Reshaping a minibinder against diphosphoinositol-polyphosphate diphosphatase

Target, diphosphoinositol-polyphosphate diphosphatase: MKLKPNQTRTYDGEGFKKRAACLCFKNEREEEVLLVSSSRHPDQWIVPGGGMEPEEEPCGAAVREVFEEAGVKGKLGRLLGVFEQNQDRKHRTYVYVLTVTETLEAWEDSVNIGRKREWFTVDDAIKVLQSHKPVHAEYLRRLQLSCSPTNGNSILPSPQPNDNFPHYSATANTPSTGSVLGSSRR

Starting binder, 69 residues: GEEERRALEAARALLEAAAEITDDEDALLDYFEQILEYFPLSPENRRIMLELYRQLKREVKRRAYAAAQ

This is the structural model for those sequences.
């Protein structure tokens, strides 16, 4: 019996480890983000996240991972993007914004491995991530580029109904593709 | 409880057996993930296998932290 999926090892995602992570913010202003210590390098900080479990959807995995690794619960917000690592182990990480509503004193990773957590301003988080986790620092840089508050109409992100899986907000306002003169997108 | 203890014992035995054959603990985790995703398990067996998988993840994480000590 072969249980390994027949993967194309191409852009269908085969060969890419699917992961989910959250930028966990203290409040909806998105100015202070929670980082956790790395388990392999406890003197280094990382964005909490990890591999999806079977049958799990990315948003469910993101919520579970921050509960397990960082000891927080919150309101899941928009999908910021899907980030690839192109090293030997290929990962695709779904990165969500999450507003923390509850912080636990004892949580799974603190009890089991002594994992630490700490709040950072976004700028400080980029600084501590950039030498050892440049992809995680890129999550925060992408946030800064996409965090373009609408002009007066909706200063707060509108309360997104969690339609189970946000499928239309992830990259709506990234100016990252080759913008033409008229600022149109394909 | 008793199911969690049995799952821990099975996860440890699987890690010990895998260490005799391979050092690639991430590959073992990936194999468990594929079983849980594609193999038709009863709800009860699925719960047991998921607990085994979670205990294995904890053990891999604990070993990585201890090695970094």
């Amino acid at each position: 019996m072969k249980l390994k999926p027949n993967q194309t090892r191409t852009y269908d995602g085969e060969g890419f480890k699917k992961r989910a992570a959250c930028l966990c913010f203290k409040n909806e202003r998105e100015e202070e983000v929670l980082l956790v210590s790395s388990s392999r390098h406890p003197d280094q900080w990382i964005v909490p996240g990890g591999g999806m479990e079977p049958e799990e959807e990315p948003c469910g995995a993101a919520v579970r991972e921050v509960f397990e690794e960082a000891g927080v619960k919150g309101k899941l917000g928009r999908l910021l993007g899907v980030f690839e690592q192109n090293q030997d182990r290929k990962h695709r990480t779904y990165v969500y914004v999450l507003t923390v509503t509850e912080t636990l004193e004892a949580w799974e990773d603190s009890v089991n491995i002594g994992r630490k957590r700490e709040w950072f301003t976004v700028d400080d988080a980029i600084k501590v991530l950039q030498s050892h986790k440049p992809v995680h620092a890129e999550y925060l840089r992408r946030l800064q580029l996409s965090c373009s508050p609408t002009n007066g109409n909706s200063i707060l992100p509108s309360p997104q109904p969690n339609d189970n899986f946000p499928h239309y907000s992830a990259t709506a306002n990234t100016p990252s593709t080759g913008s033409v003169l008229g600022s149109s997108r394909r | 409880g008793e199911e969690e203890r049995r799952a821990l014992e099975a996860a440890r035995a699987l890690l010990e057996a895998a260490a005799e054959i391979t050092d690639d603990e991430d590959a073992l985790l990936d194999y468990f993930e594929q079983i849980l995703e594609y193999f038709p398990l009863s709800p009860e067996n699925r719960r047991i296998m998921l607990e085994l998988y979670r205990q294995l993840k904890r053990e891999v994480k604990r070993r990585a932290y201890a090695a970094a000590q």

The binder's helices 2 and 3 face a charged target surface that includes basic Lys17 and Arg89, the loop Glu53-Pro54-Glu55, and acidic Glu108 and Asp109. All structures and binding effects here are computed, not observed. Each step modifies the incumbent, the best design so far.

1. Problem: Binder Asp26, in helix 2, grazes target Arg89. Is D26E predicted to help or harm binding? Solution: Neither, really, and the incumbent stays. The longer glutamate packs against Arg89 and forms a salt bridge, without evident benefit.

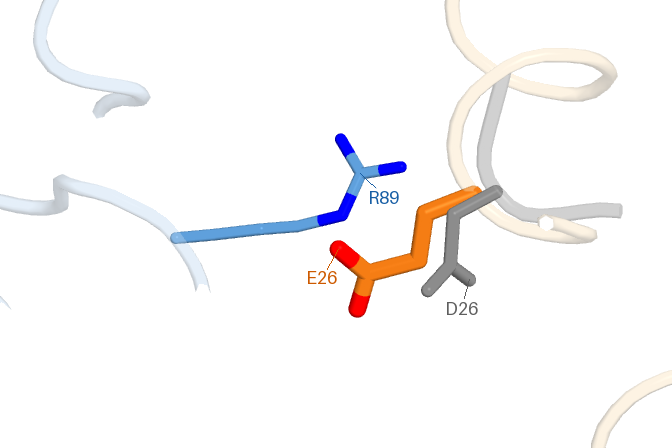
D26E beside target Arg89, with the old side chain gray, the new one orange and target residues blue. These views use one predicted model apiece and draw its polar contacts as dashes; the description keeps to bonds found in a majority of the models.

2. Problem: In binder helix 3, Lys57 pairs with target Glu53 near Arg64, and Ala64 brushes target Ser39. Does K57P/A64L improve predicted binding? Solution: No, it is a regression, with no reliable pose. Proline may disrupt the helix, though neither substitution is tested alone.

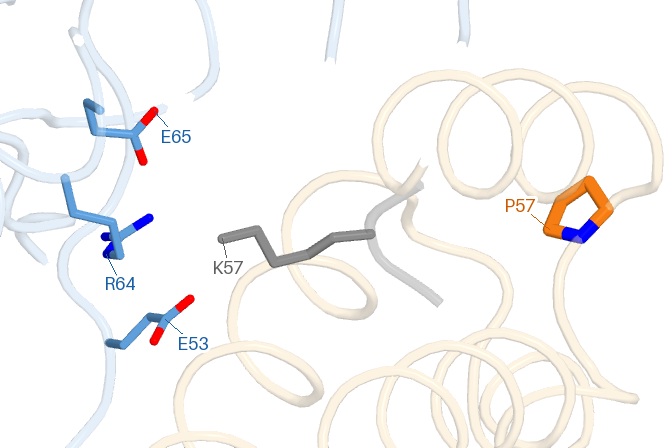
K57P, overlaid on the earlier pose, with target Glu53, Arg64 and Glu65.

3. Problem: Binder Gln34 (helix 2) skims target Leu3, while Arg54 and Lys61 (helix 3) pair with target Glu53 and Asp109. Is Q34L/R54I/K61N expected to beat the incumbent? Solution: No, it falls behind, and its placement is uncertain. Removing two positive charges that face acids is a plausible cause.

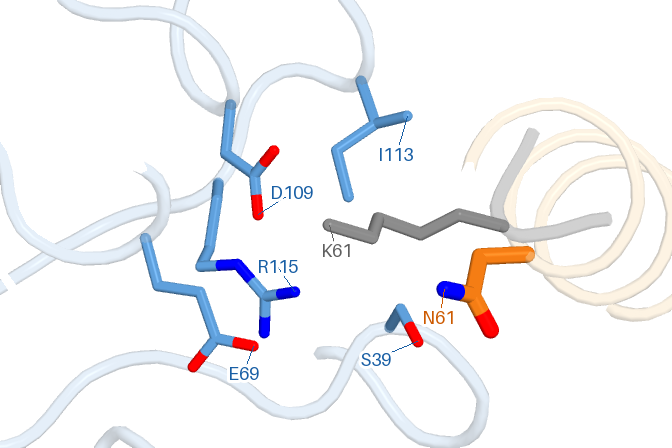
K61N, overlaid on the earlier pose, with target Asp109, Ile113 and Arg115.

4. Problem: Binder Lys57 lies between target Glu53 and the like-charged Arg64. Is K57V a stronger predicted binder? Solution: Yes, much stronger, and it becomes the incumbent. Valine makes no lasting contact, but the binder shifts. Its Asp24 pairs with target Arg89 and its Leu29 packs against Lys17 and Gly51, while its Glu33 loses the bridge to Lys17 and its Lys61 leaves Ile113. The gain probably comes from this repositioning.

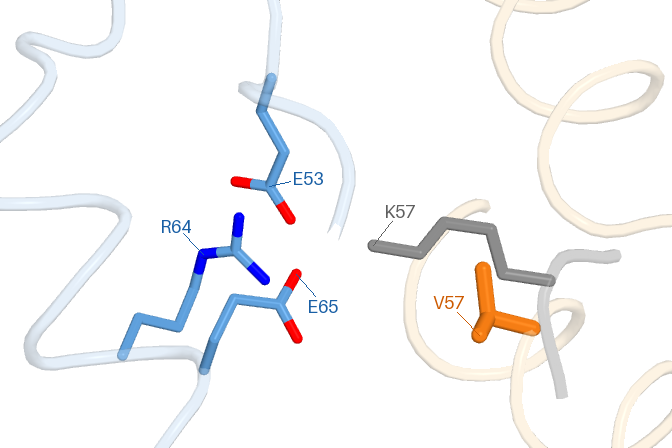
K57V with target Glu53, Arg64 and Glu65.

5. Problem: Binder Glu33, in helix 2, now hydrogen-bonds to target Thr8, Thr10 and the backbone of Arg9 and Thr10. Does E33D make the modelled binder less sticky? Solution: No, stickier, so it is kept. Aspartate preserves those bonds and adds packing and a salt bridge with Arg9. The shorter acid seems to fit this loop better.

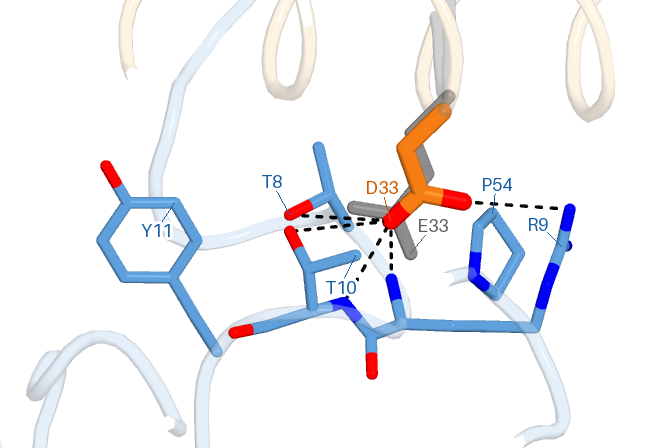
E33D with target Thr8, Arg9 and Thr10.

6. Problem: Binder Asp26 now contacts target Lys17 and Arg89, and Tyr65 (helix 3) rests on target Pro42 and Ile113. Should D26E/Y65H help or harm predicted binding? Solution: It helps, and both carry forward. Glu26 packs against Arg89 and hydrogen-bonds to target His91, while His65 bonds to the backbone of target Ser39 and Ile113. Either could be responsible, since step 1 tested D26E in a different pose.

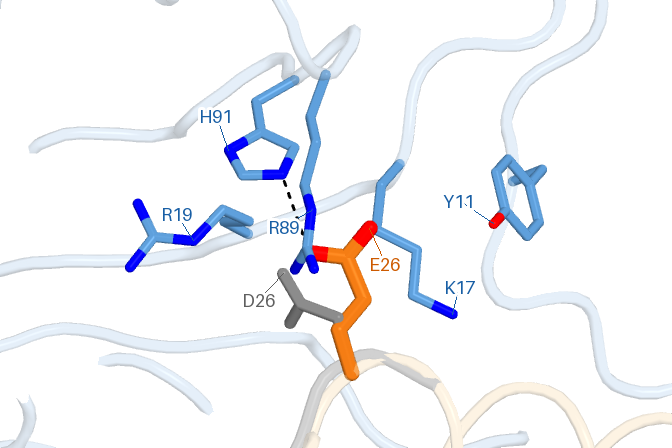
D26E with target Lys17, Arg89 and His91.

7. Problem: Binder Gln34 has no stable partner, and Lys61 pairs with target Asp109 near Arg115. Does Q34E/K61R represent a predicted improvement? Solution: No, a large regression. Glu34 touches target Leu3, and Arg61 keeps the bridge while packing against Ile113. These contacts leave the loss unexplained.

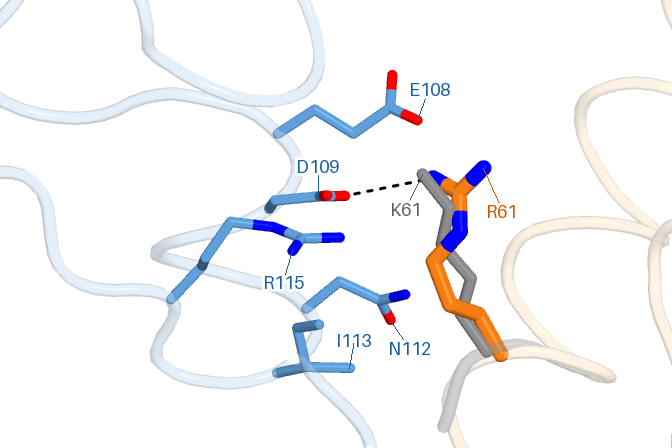
K61R with target Asp109, Ile113 and Arg115.

8. Problem: Binder Leu50, in helix 3, lies against target Glu53. Does L50F surpass the incumbent in predicted binding? Solution: No, it falls short. The ring also reaches target Pro54, and binder Arg58 meets Asn112. Added contact does not account for the decline, though the bulk may fit awkwardly.

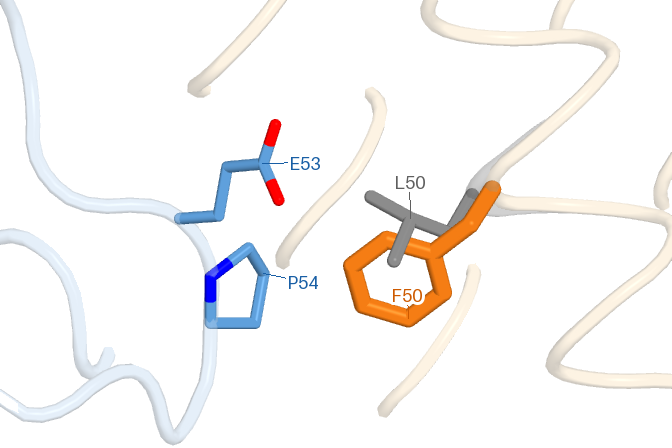
L50F with target Glu53 and Pro54.

9. Problem: Binder Leu36, in helix 2, sits on target Pro54, while Gln34 and Val57 lack steady partners. Is Q34E/L36Y/V57K expected to bind more strongly? Solution: Yes, and all three are adopted. Tyr36 packs against target Arg9, Pro54 and Glu55, hydrogen-bonding to the last. Glu34 only brushes Thr8. The restored Lys57, still near Arg64, now pairs with target Glu68, so lysine's value may depend on the pose. Individual contributions remain unresolved.

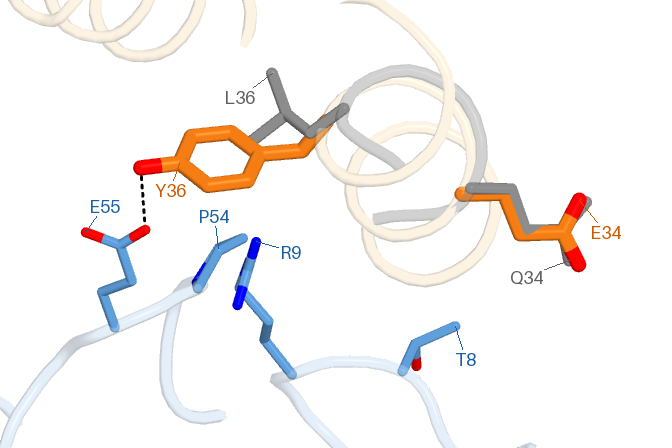
L36Y and Q34E with target Thr8, Arg9, Pro54 and Glu55.

10. Problem: Binder Arg46, in helix 3, pairs with target Glu55 close to Arg9. Does R46L reduce predicted stickiness? Solution: Yes, sharply, and no dependable pose emerges. The salt bridge apparently matters more than any repulsion from Arg9.

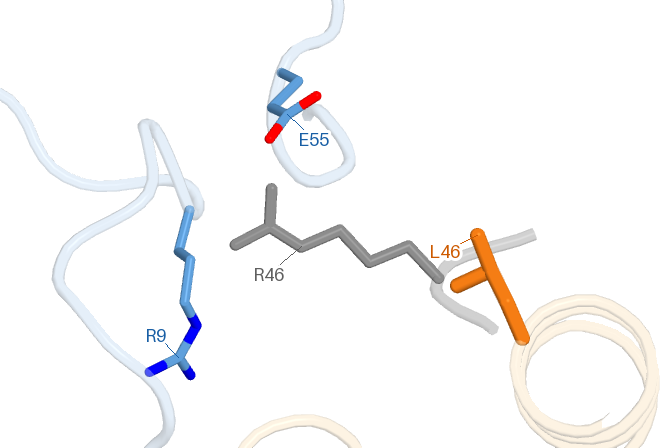
R46L with target Arg9 and Glu55.

11. Problem: Binder Phe32, in helix 2, packs against target Pro54. Is F32E predicted to help or harm? Solution: It harms greatly. Glu32 bridges to target Arg9 and binder Asp33 to Lys17, but Asp33 loses its bond to the Arg9 backbone and binder Glu26 its bond to His91. New charge pairs seem a poor replacement for nonpolar packing here.

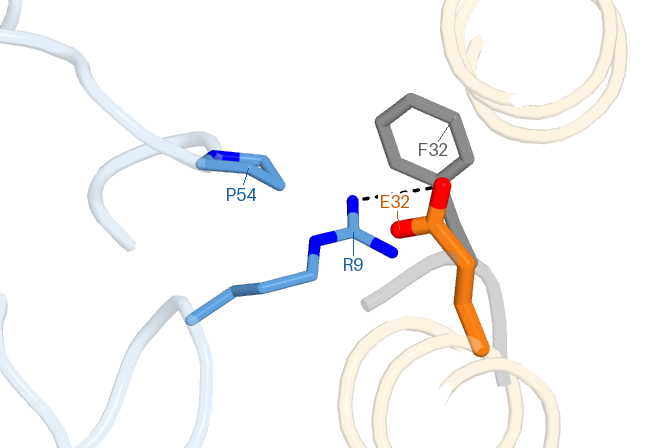
F32E with target Arg9 and Pro54.

12. Problem: Binder Lys61 pairs with target Asp109 and leans on Ile113. Does K61Y improve computed binding? Solution: No, it is far worse, with no trustworthy placement. Tyrosine cannot form the salt bridge. Since asparagine and even arginine also appear in weaker variants, both lysine's charge and its slim shape may matter.

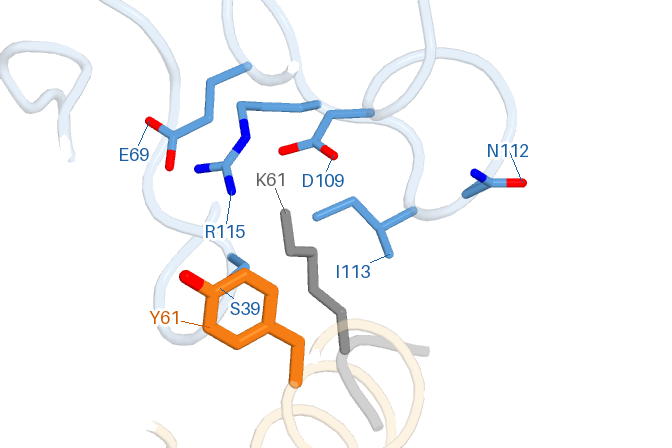
K61Y with target Asp109, Ile113 and Arg115.

13. Problem: Binder Asp24, in the loop before helix 2, pairs with target Arg89. Is D24T a predicted improvement over the incumbent? Solution: No, it is on par and is not kept. Threonine loses the contact, but binder Asp30 picks up Arg89, perhaps compensating.

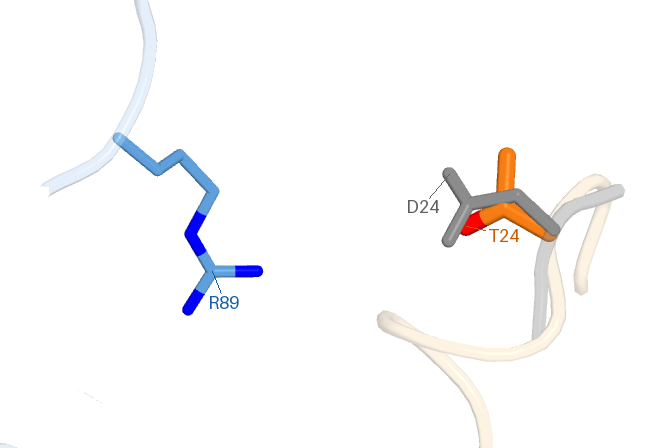
D24T with target Arg89.

14. Problem: In binder helix 3, Tyr53 rests on target Glu53, Arg58 pairs with Glu108, and Arg58 and Arg62 hydrogen-bond to Asn112. Is Y53A/R58K/R62M a stronger predicted binder? Solution: No, much weaker. Ala53 loses contact, Lys58 and Met62 retain only packing, and binder Glu26 and Asp33 also shed hydrogen bonds. The lost polar contacts probably contribute, but no single substitution can be blamed.

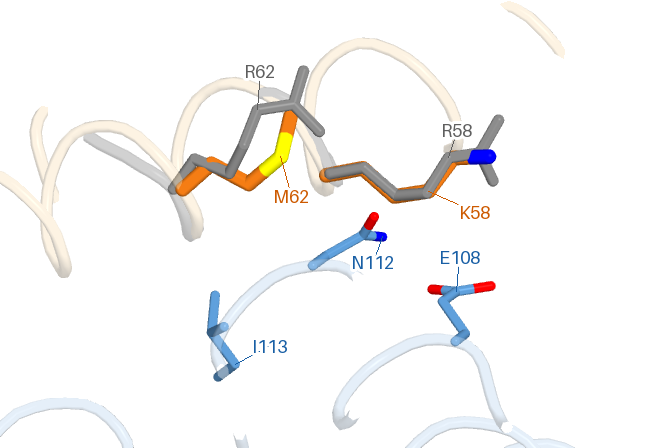
R58K and R62M with target Glu108, Asn112 and Ile113.

15. Problem: Binder Arg54 pairs with target Glu53 near Arg64. Is R54E expected to make the binder less sticky? Solution: Yes, far less, and its pose is unresolved. Reversing the charge likely turns attraction to Glu53 into repulsion.

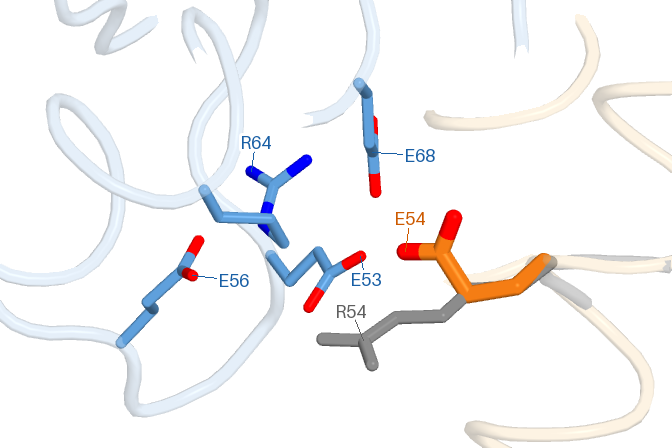
R54E, overlaid on the earlier pose, with target Glu53, Glu56, Arg64 and Glu68.

16. Problem: Binder Lys57 pairs with target Glu68, also near Arg64. Does K57E help or harm predicted binding? Solution: It harms severely, leaving no convincing pose. Neutral valine was tolerated here, but an acid is probably repelled by target Glu53 and Glu68.

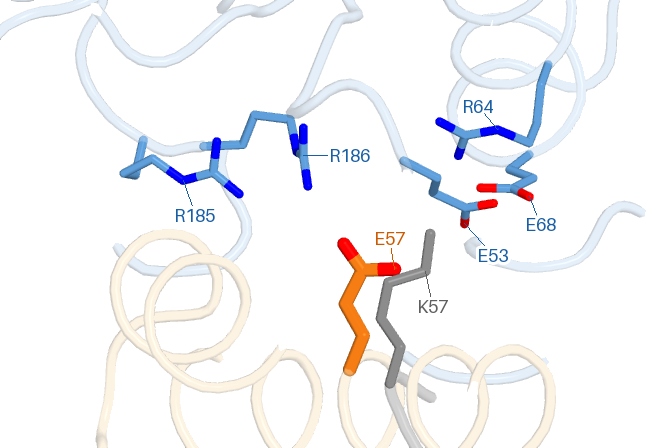
K57E with target Glu53, Arg64, Glu68, Arg185 and Arg186.

The best design comes from step 9 and differs from the start by D26E/E33D/Q34E/L36Y/Y65H. It has a confidently modelled interface and far better predicted binding than the starting binder.

Final binder: GEEERRALEAARALLEAAAEITDDEEALLDYFDEIYEYFPLSPENRRIMLELYRQLKREVKRRAHAAAQ

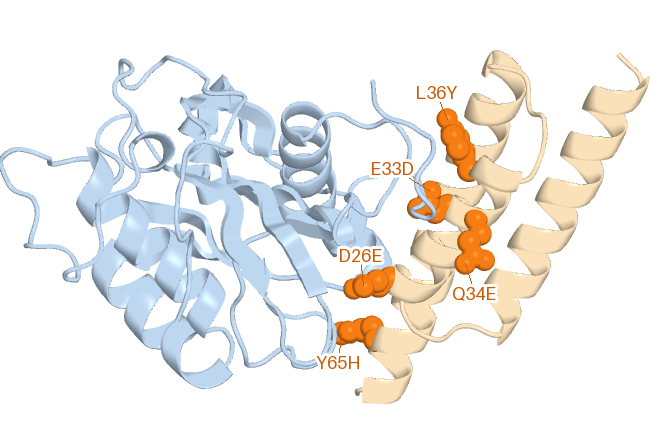
The final complex, with the target pale blue, the binder pale orange and changed side chains as orange spheres.

The predictions favor a binder with two complementary helices. Helix 2 offers acids and rings: a short Asp33 for the target's Thr8–Thr10 loop, Phe32 on Pro54 and, with credit shared among accompanying substitutions, Glu26 toward Arg89 and His91 and Tyr36 beside Glu55. Binder Asp24 appears replaceable.

Helix 3 offers positive charge: Arg46 for target Glu55, Arg54 for Glu53 and Lys61 for Asp109. Less certainly, it benefits from Arg58 and Arg62 at Glu108 and Asn112, and from His65 against the target backbone. Binder position 57 accepts valine or lysine, depending on context.

The predictions argue against acids at binder positions 32, 54 and 57, leucine at 46, aromatic rings at 50 and 61, and probably proline within helix 3. An extra salt bridge or packing contact alone does not ensure better predicted binding.